User: The target is an ArsR/SmtB family metalloregulator, a transcription factor from an Actinomycetes bacterium.

Target sequence: MVAESSTVHRLAVMLKALAEETRLQMVLLLAEWGELCVCDLEHALDITQSKASRHLRYLLNSGIVNDSRRGVWMHYRLAEDLDPCVAQIIACLRGAVPVEELAKARERLSAWLATEGKDVPGCRSCGADEEG

Starting binder sequence: SNKFFKIFKKGDAKVQIFLIAFIFHLKTGSEKIFEKLIEAGANNESESEKLKSAIEILKEVAENTDDESQKEIAEELIEIVEELLKEVEKKSS

This is the structural model for those sequences.
Amino acid sequence: MVAESSTVHRLAVMLKALAEETRLQMVLLLAEWGELCVCDLEHALDITQSKASRHLRYLLNSGIVNDSRRGVWMHYRLAEDLDPCVAQIIACLRGAVPVEELAKARERLSAWLATEGKDVPGCRSCGADEEG
Amino acid sequence: SNKFFKIFKKGDAKVQIFLIAFIFHLKTGSEKIFEKLIEAGANNESESEKLKSAIEILKEVAENTDDESQKEIAEELIEIVEELLKEVEKKSS
Repeated sequence: MVAESSTVHRLAVMLKALAEETRLQMVLLLAEWGELCVCDLEHALDITQSKASRHLRYLLNSGIVNDSRRGVWMHYRLAEDLDPCVAQIIACLRGAVPVEELAKARERLSAWLATEGKDVPGCRSCGADEEG
Repeated sequence: SNKFFKIFKKGDAKVQIFLIAFIFHLKTGSEKIFEKLIEAGANNESESEKLKSAIEILKEVAENTDDESQKEIAEELIEIVEELLKEVEKKSS
């Protein structure tokens, strides 16, 4: 029907999906690291797999992230076709999120990725560097 | 100064108001006010008219809400948007 009202609705859906603390942190980590699996986000945010999967599904359904299969694990990344306004908003938010909370998540993720691949098969953001 | 204010200065009024809508929704969960702010940012008005519309929406919230947390957030955001409006009007003078 009317493309303009559909476009505003889609934008609202995407921004609502970002407007939750856990999902915001997920999106910011994906923006920084590029591609992560559910295990990476579980460890970074210190949350359950169930909670991580629920939030990732929400982000997937909103169009903010895309998934791809790597073996038995799903990997996630920001959608490459994001509305330019949404992409700019994500970029702005990377500087606005309270440093302490995101800093802890970054620290946990960095530590996890440094040891990942030895203990959790197929749950790696970069598999190429891990020979095992 | 406010970390959010520096971030707001990087975008045009559309992006600025979308960030305002995002922050308001994040802190309050209000879908009705969120949609009003998105519409204000998405219209075809001038930069200053968009910012004025966002201020009016936020003032209505601050004046009419029973939720002290919503009122405080709206008032904080009004201050940010008023500063942004001053920047836009300064450049057009």

Advisor: All structures and changes in binding described here are computed predictions rather than measurements.

User: The first round puts tryptophan in place of Phe18 and lysine in place of Phe22, on the binder's second helix. Phe18 touches the target's Leu11, Leu15, Cys85 and Ile89; Phe22 touches its Leu18, Ala19, Leu24 and Leu93. What happens?

Advisor: Predicted affinity falls, and the complex cannot be modelled reliably, so the parent sequence stays. Extra bulk or a charge on this hydrophobic surface could be responsible.

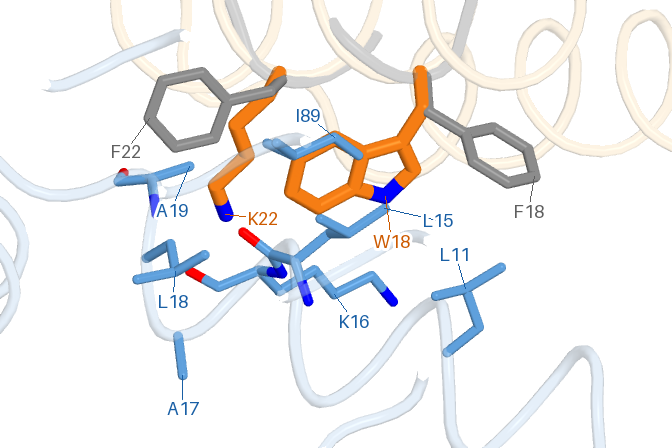
Tryptophan at binder position 18 and lysine at 22, laid onto the earlier pose near target Leu15, Leu18 and Ile89, with old side chains gray, new ones orange and target residues blue. Throughout, dashed lines are the polar contacts of just the one model drawn; the text goes by what most predictions agree on, which may be fewer bonds.

User: What about tyrosine in place of the binder's Leu19, which rests against the target's Ile89 and Cys92?

Advisor: Predicted affinity holds steady, and leucine stays. Tyrosine meets the target's Ile89 and Leu93, while binder Phe18 loses Ile89. The ring seems to rearrange the packing without improving it.

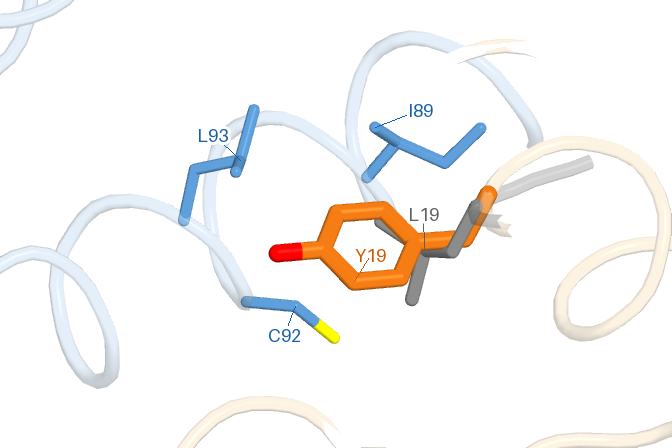
Tyrosine replacing binder Leu19, near target Ile89, Cys92 and Leu93.

User: And arginine in place of that same Leu19?

Advisor: That is expected to reduce affinity, so it is dropped. No dependable binding arrangement emerges. Since tyrosine is tolerated, charge beside the target's Ile89 is a likelier problem than size.

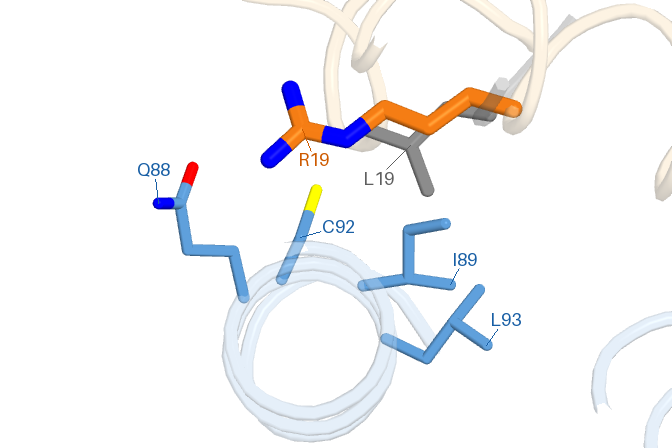
Arginine replacing binder Leu19, near target Gln88, Ile89 and Cys92.

User: Next is tryptophan in place of the binder's Lys3, a loop residue with no consistent target contact.

Advisor: No real change in affinity is expected, and lysine stays. Tryptophan reaches the target's Leu93, but a contact from a possibly mobile chain end may be worth little.

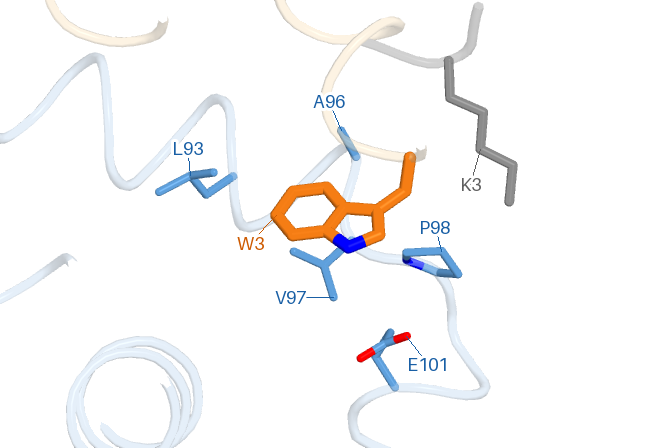
Tryptophan replacing binder Lys3, with the old binder laid onto the new pose, near target Leu93 and Ala96.

User: How about phenylalanine in place of both Lys14 and Ile38 in the binder? Lys14 lies against the target's Cys85, and Ile38, on the third helix, grazes its Val8 and Leu15.

Advisor: The pair is expected to hurt and is discarded. The binder's placement becomes uncertain. Either ring might crowd the interface, but their effects cannot be separated.

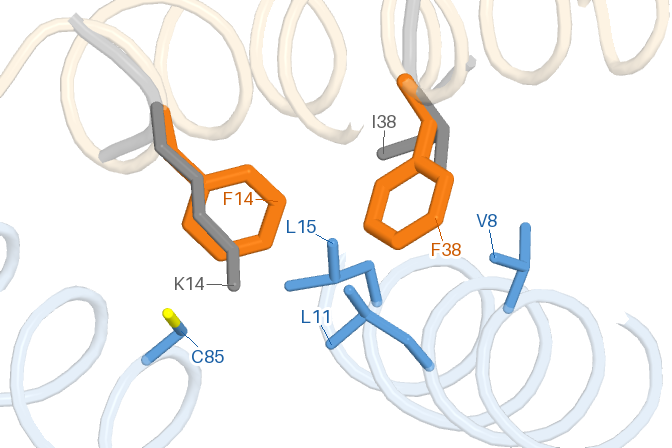
Phenylalanines replacing binder Lys14 and Ile38, laid onto the earlier pose near target Val8, Leu15 and Cys85.

User: What does leucine in place of the binder's Phe22 do? That ring contacts the target's Leu18, Ala19, Leu24 and Leu93.

Advisor: Predicted affinity rises sharply, and this becomes the parent sequence. Leucine touches the target's Leu15, Leu18 and Ala19, and binder Phe34 now reaches Ala19 too. A smaller side chain that remains hydrophobic probably lets the helices settle more snugly against the target.

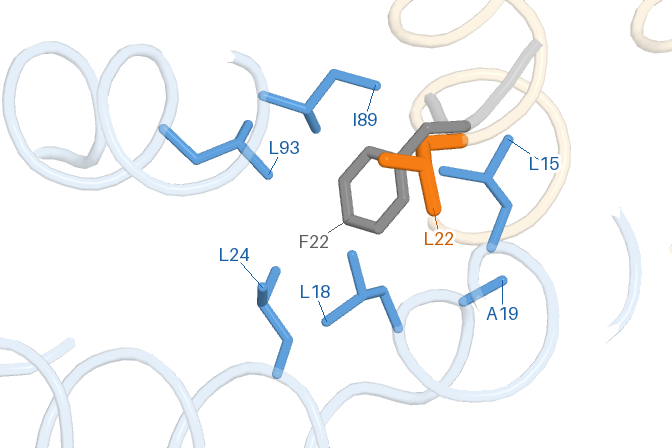
Leucine replacing binder Phe22, near target Leu15, Leu18 and Ala19.

User: Now take alanine in place of the binder's Leu26, which covers Ala19 and Glu20 in a target loop.

Advisor: Predicted affinity falls, so leucine remains. Alanine only brushes the target's Ala19, and binder Phe34 loses that residue, although binder Glu31 gains a salt bridge to target Lys16. A methyl group seems too short to cover the loop.

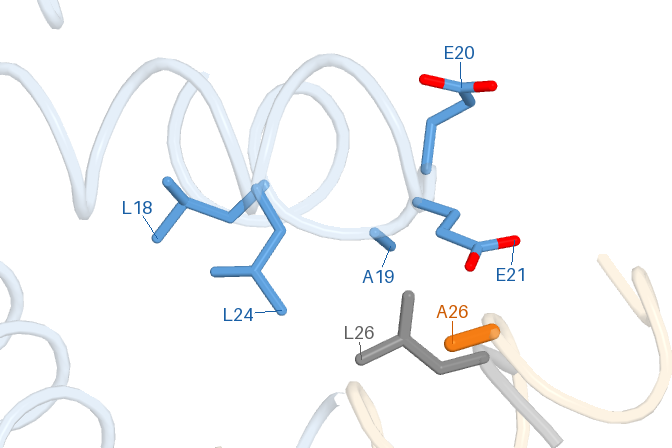
Alanine replacing binder Leu26, near target Ala19 and Glu20.

User: And aspartate in place of Asn44, in a binder loop with no lasting hold on the target?

Advisor: Predicted affinity is essentially unchanged, and asparagine stays. Aspartate finds no steady partner either, which probably explains why the charge matters little.

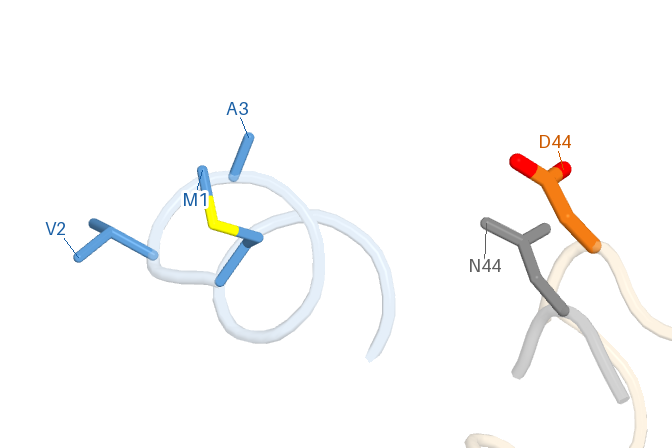
Aspartate replacing binder Asn44, near target Met1, Val2 and Ala3.

User: Suppose the binder has tryptophan in place of both Asn44 and His25. The histidine rests on the target's Ala19 and hydrogen-bonds to its backbone.

Advisor: This is expected to reduce affinity greatly, and the parent sequence stands. The prediction settles on no trustworthy complex. Replacing a fitted hydrogen-bonding group with a bulkier ring is a plausible cause, though the loop tryptophan may contribute.

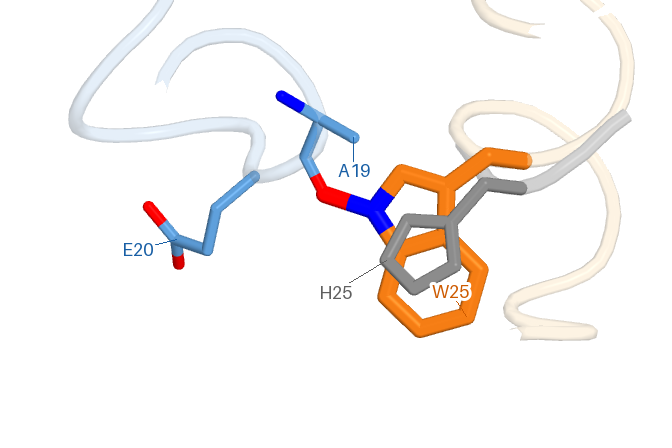
Tryptophan replacing binder His25, near target Ala19 and Glu20.

User: What about leucine in place of the binder's Phe18, which sits among the target's Leu11, Leu15, Cys85 and Ile89?

Advisor: It is expected to enhance affinity and joins the parent sequence. Leucine keeps the target's Leu11, Leu15 and Ile89, while binder Leu22 loses Leu15. With no contact gained, the benefit may come from an easier fit than a rigid ring allows.

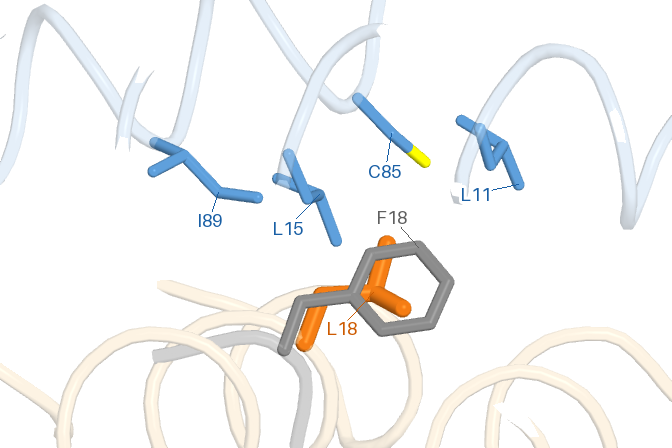
Leucine replacing binder Phe18, near target Leu11, Leu15, Cys85 and Ile89.

User: The next round has valine in place of Glu35, on the binder's third helix. The glutamate forms a salt bridge with the target's Lys16.

Advisor: Predicted affinity rises, and valine is carried forward. The bridge is gone and valine merely grazes the target's Val8, so the contacts do not explain the gain. Exposed salt bridges often contribute little, because water competes for both charges.

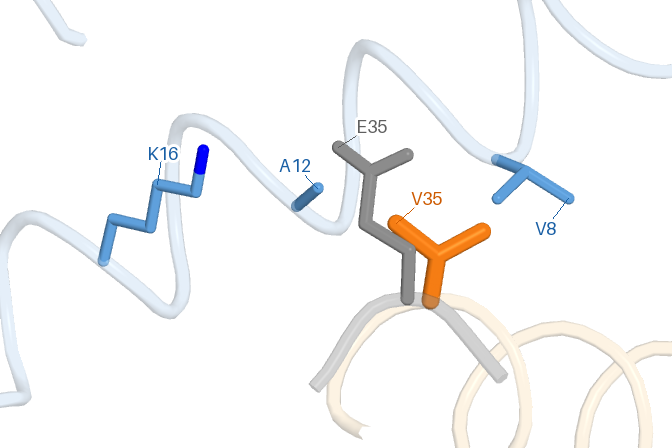
Valine replacing binder Glu35, near target Val8, Ala12 and Lys16.

User: And alanine in place of the binder's Glu39, which leans on the target's Val8?

Advisor: That is expected neither to help nor to hurt, so glutamate stays. Alanine still touches the target's Val8, suggesting the acidic tip is dispensable.

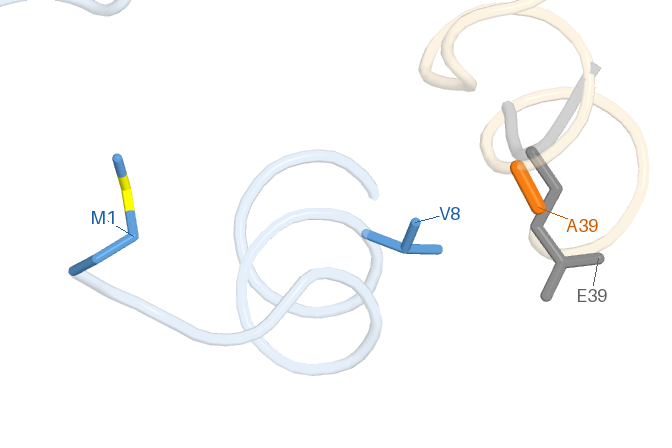
Alanine replacing binder Glu39, near target Met1 and Val8.

User: How does the binder fare with methionine in place of Phe34 and serine in place of Asn43? Phe34 contacts the target's Ala12, Leu15 and Lys16; Asn43, in a loop, has no steady partner.

Advisor: Together they are expected to help, and both enter the parent sequence. Methionine keeps the same target neighbors, and serine has no regular contact. A flexible chain may follow the target helix better than a ring, but neither change can be credited alone.

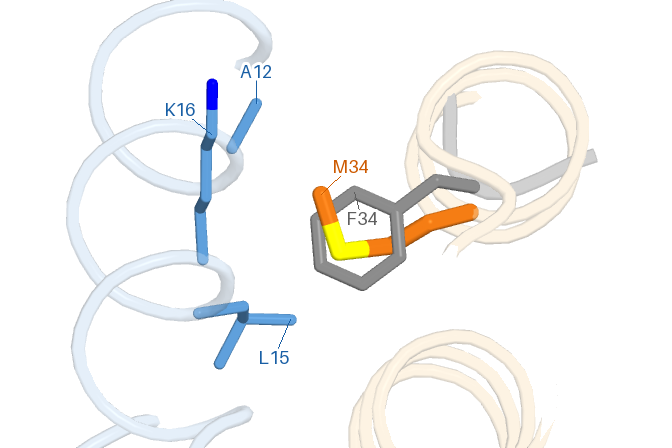
Methionine replacing binder Phe34, near target Ala12, Leu15 and Lys16.

User: Consider glutamate in place of Ile7 and asparagine in place of Val15. Ile7, on the binder's first helix, touches target Ala96; Val15, on its second, touches target Cys85 and Gln88.

Advisor: Predicted affinity falls, and neither is kept. Glutamate lies against the target's Cys92 instead, and asparagine retains only Cys85. Making these hydrophobic contacts polar probably weakens the packing, though either change could dominate.

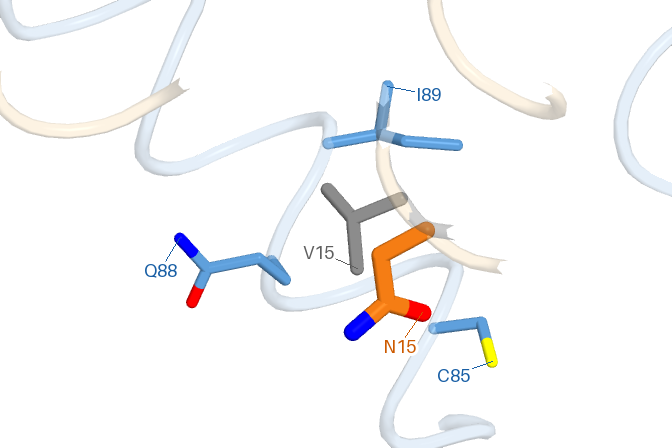
Asparagine replacing binder Val15, near target Cys85, Gln88 and Ile89.

User: What about phenylalanine in place of Gly11, a binder loop residue that just reaches the target's Gln88?

Advisor: Predicted affinity stays level, so glycine remains. The ring lies against the target's Gln88 and Cys92, and binder Leu19 also picks up Cys92. Losing glycine's backbone freedom may offset the added packing.

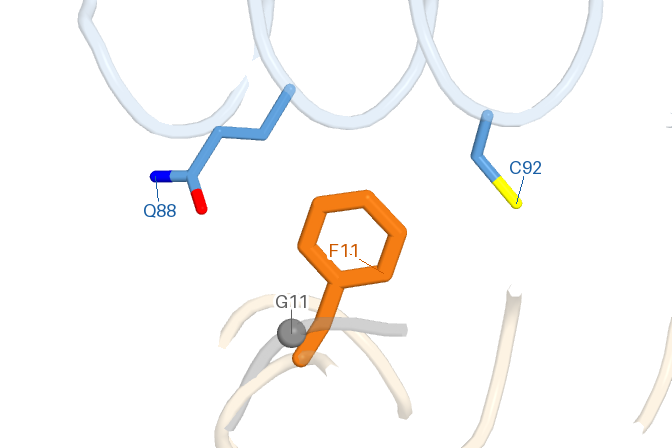
Phenylalanine replacing binder Gly11, near target Gln88 and Cys92.

User: Then comes arginine in place of the binder's Lys3, with methionine in place of its Leu26. Lys3 has no regular partner, while Leu26 contacts the target's Ala19 and Glu20.

Advisor: Little difference in affinity is expected, and the parent sequence stands. Arginine stays unengaged, methionine meets the target's Ala19 and Leu24, and binder Met34 loses target Lys16. Methionine seems long enough to cover this patch, unlike alanine.

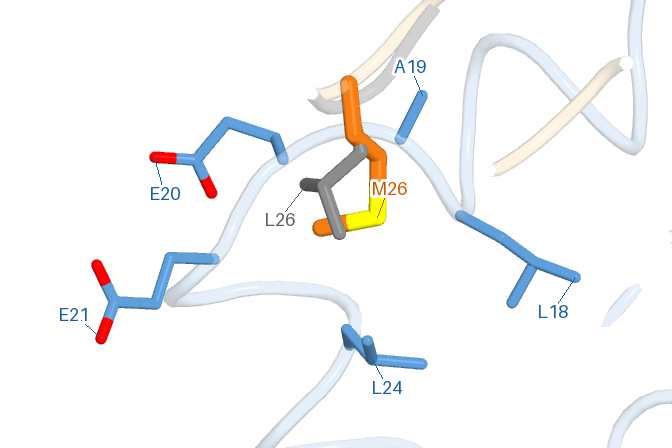
Methionine replacing binder Leu26, near target Ala19, Glu20 and Leu24.

User: And isoleucine in place of the binder's Val35, which lightly touches the target's Val8 and Ala12?

Advisor: Predicted affinity is about the same, and valine stays. Isoleucine skims the same residues, so its extra carbon apparently adds no useful packing.

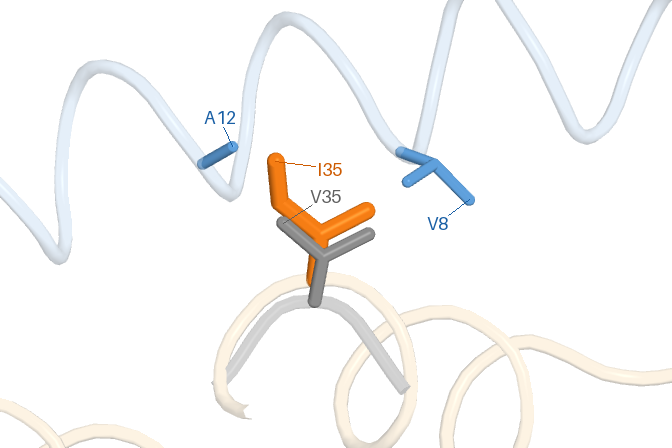
Isoleucine replacing binder Val35, near target Val8 and Ala12.

User: What happens with glycine in place of the binder's Val15, which sits against the target's Cys85 and Gln88?

Advisor: The change is expected to hurt and is set aside. Glycine scarcely reaches the target's Cys85 and Ile89, and binder Leu18 loses Ile89. Removing the side chain probably leaves a gap and may loosen the helix. Together with the asparagine round, this suggests a need for hydrophobic bulk here.

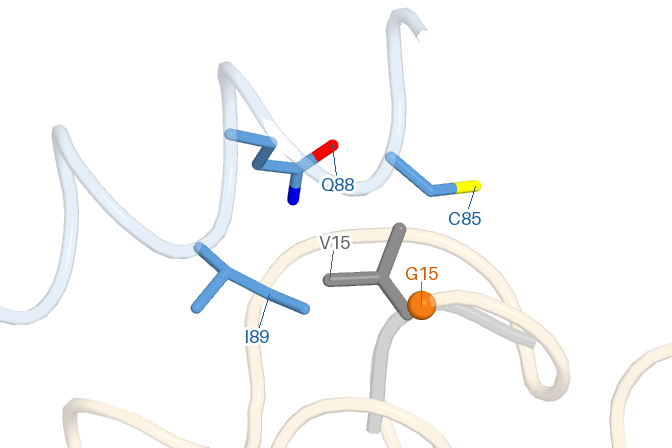
Glycine replacing binder Val15, near target Cys85, Gln88 and Ile89.

User: How about methionine in place of the binder's Leu26, now with threonine in place of Val81? Leu26 covers the target's Ala19 and Glu20; Val81, on the binder's fifth helix, makes no steady target contact.

Advisor: Predicted affinity shows no clear shift, so neither is adopted. Methionine again meets the target's Ala19 and Leu24, binder His25 gains target Lys16, and threonine stays out of the interface. Methionine again looks like an even trade for leucine.

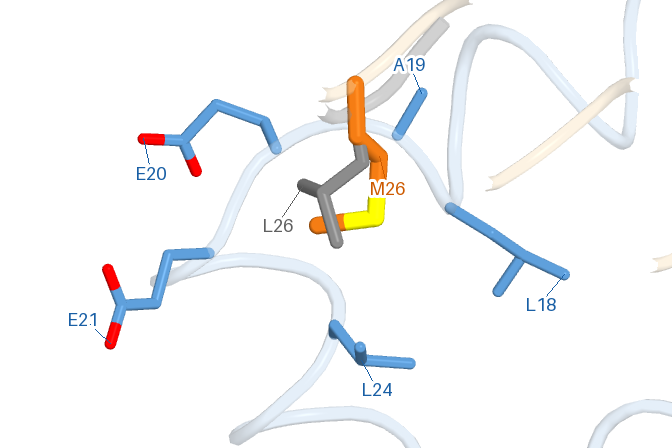
Methionine replacing binder Leu26, near target Leu18, Ala19 and Leu24.

User: Which design comes out best overall?

Advisor: It is the parent sequence carrying Leu18, Leu22, Met34, Val35 and Ser43. Its predicted affinity is far above the starting binder's, and its interface is modelled with confidence.

Final binder sequence: SNKFFKIFKKGDAKVQILLIALIFHLKTGSEKIMVKLIEAGASNESESEKLKSAIEILKEVAENTDDESQKEIAEELIEIVEELLKEVEKKSS

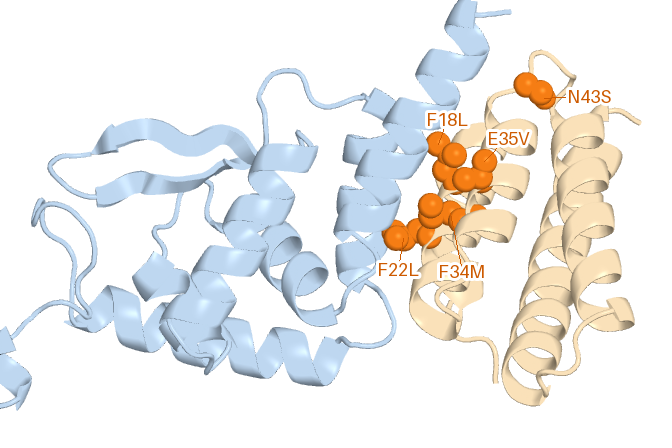
The whole final complex, with the target pale blue, the binder pale orange and side chains that differ from the start as orange spheres.

User: So what does this target want from a binder?

Advisor: The predictions favor moderately sized hydrophobic side chains on the binder's second and third helices. Leucine suits binder position 22, against target Leu18 and Ala19, and position 18, against target Leu11, Leu15, Cys85 and Ile89. Both do better than phenylalanine, especially at 22.

Around these, the binder does well with valine at 15, leucine or tyrosine at 19, and leucine or methionine at 26. Binder His25 is worth keeping beside target Ala19, although its replacement comes only in a pair.

On the binder's third helix, Met34 and Ile38 lie along the target helix bearing Ala12 and Leu15, with the support for methionine also coming from a paired change. Valine or isoleucine is favored over glutamate at binder position 35, while binder Glu31 supplies a salt bridge to target Lys16.

The predictions argue against arginine at binder position 19 and against stripping the side chains at 15 or 26. Paired changes also suggest caution with charges or large rings in the central patch. Extra aromatic contacts from binder loop positions 3 and 11 bring no predicted gain, so fit at the center appears to matter more than added contact at the edges.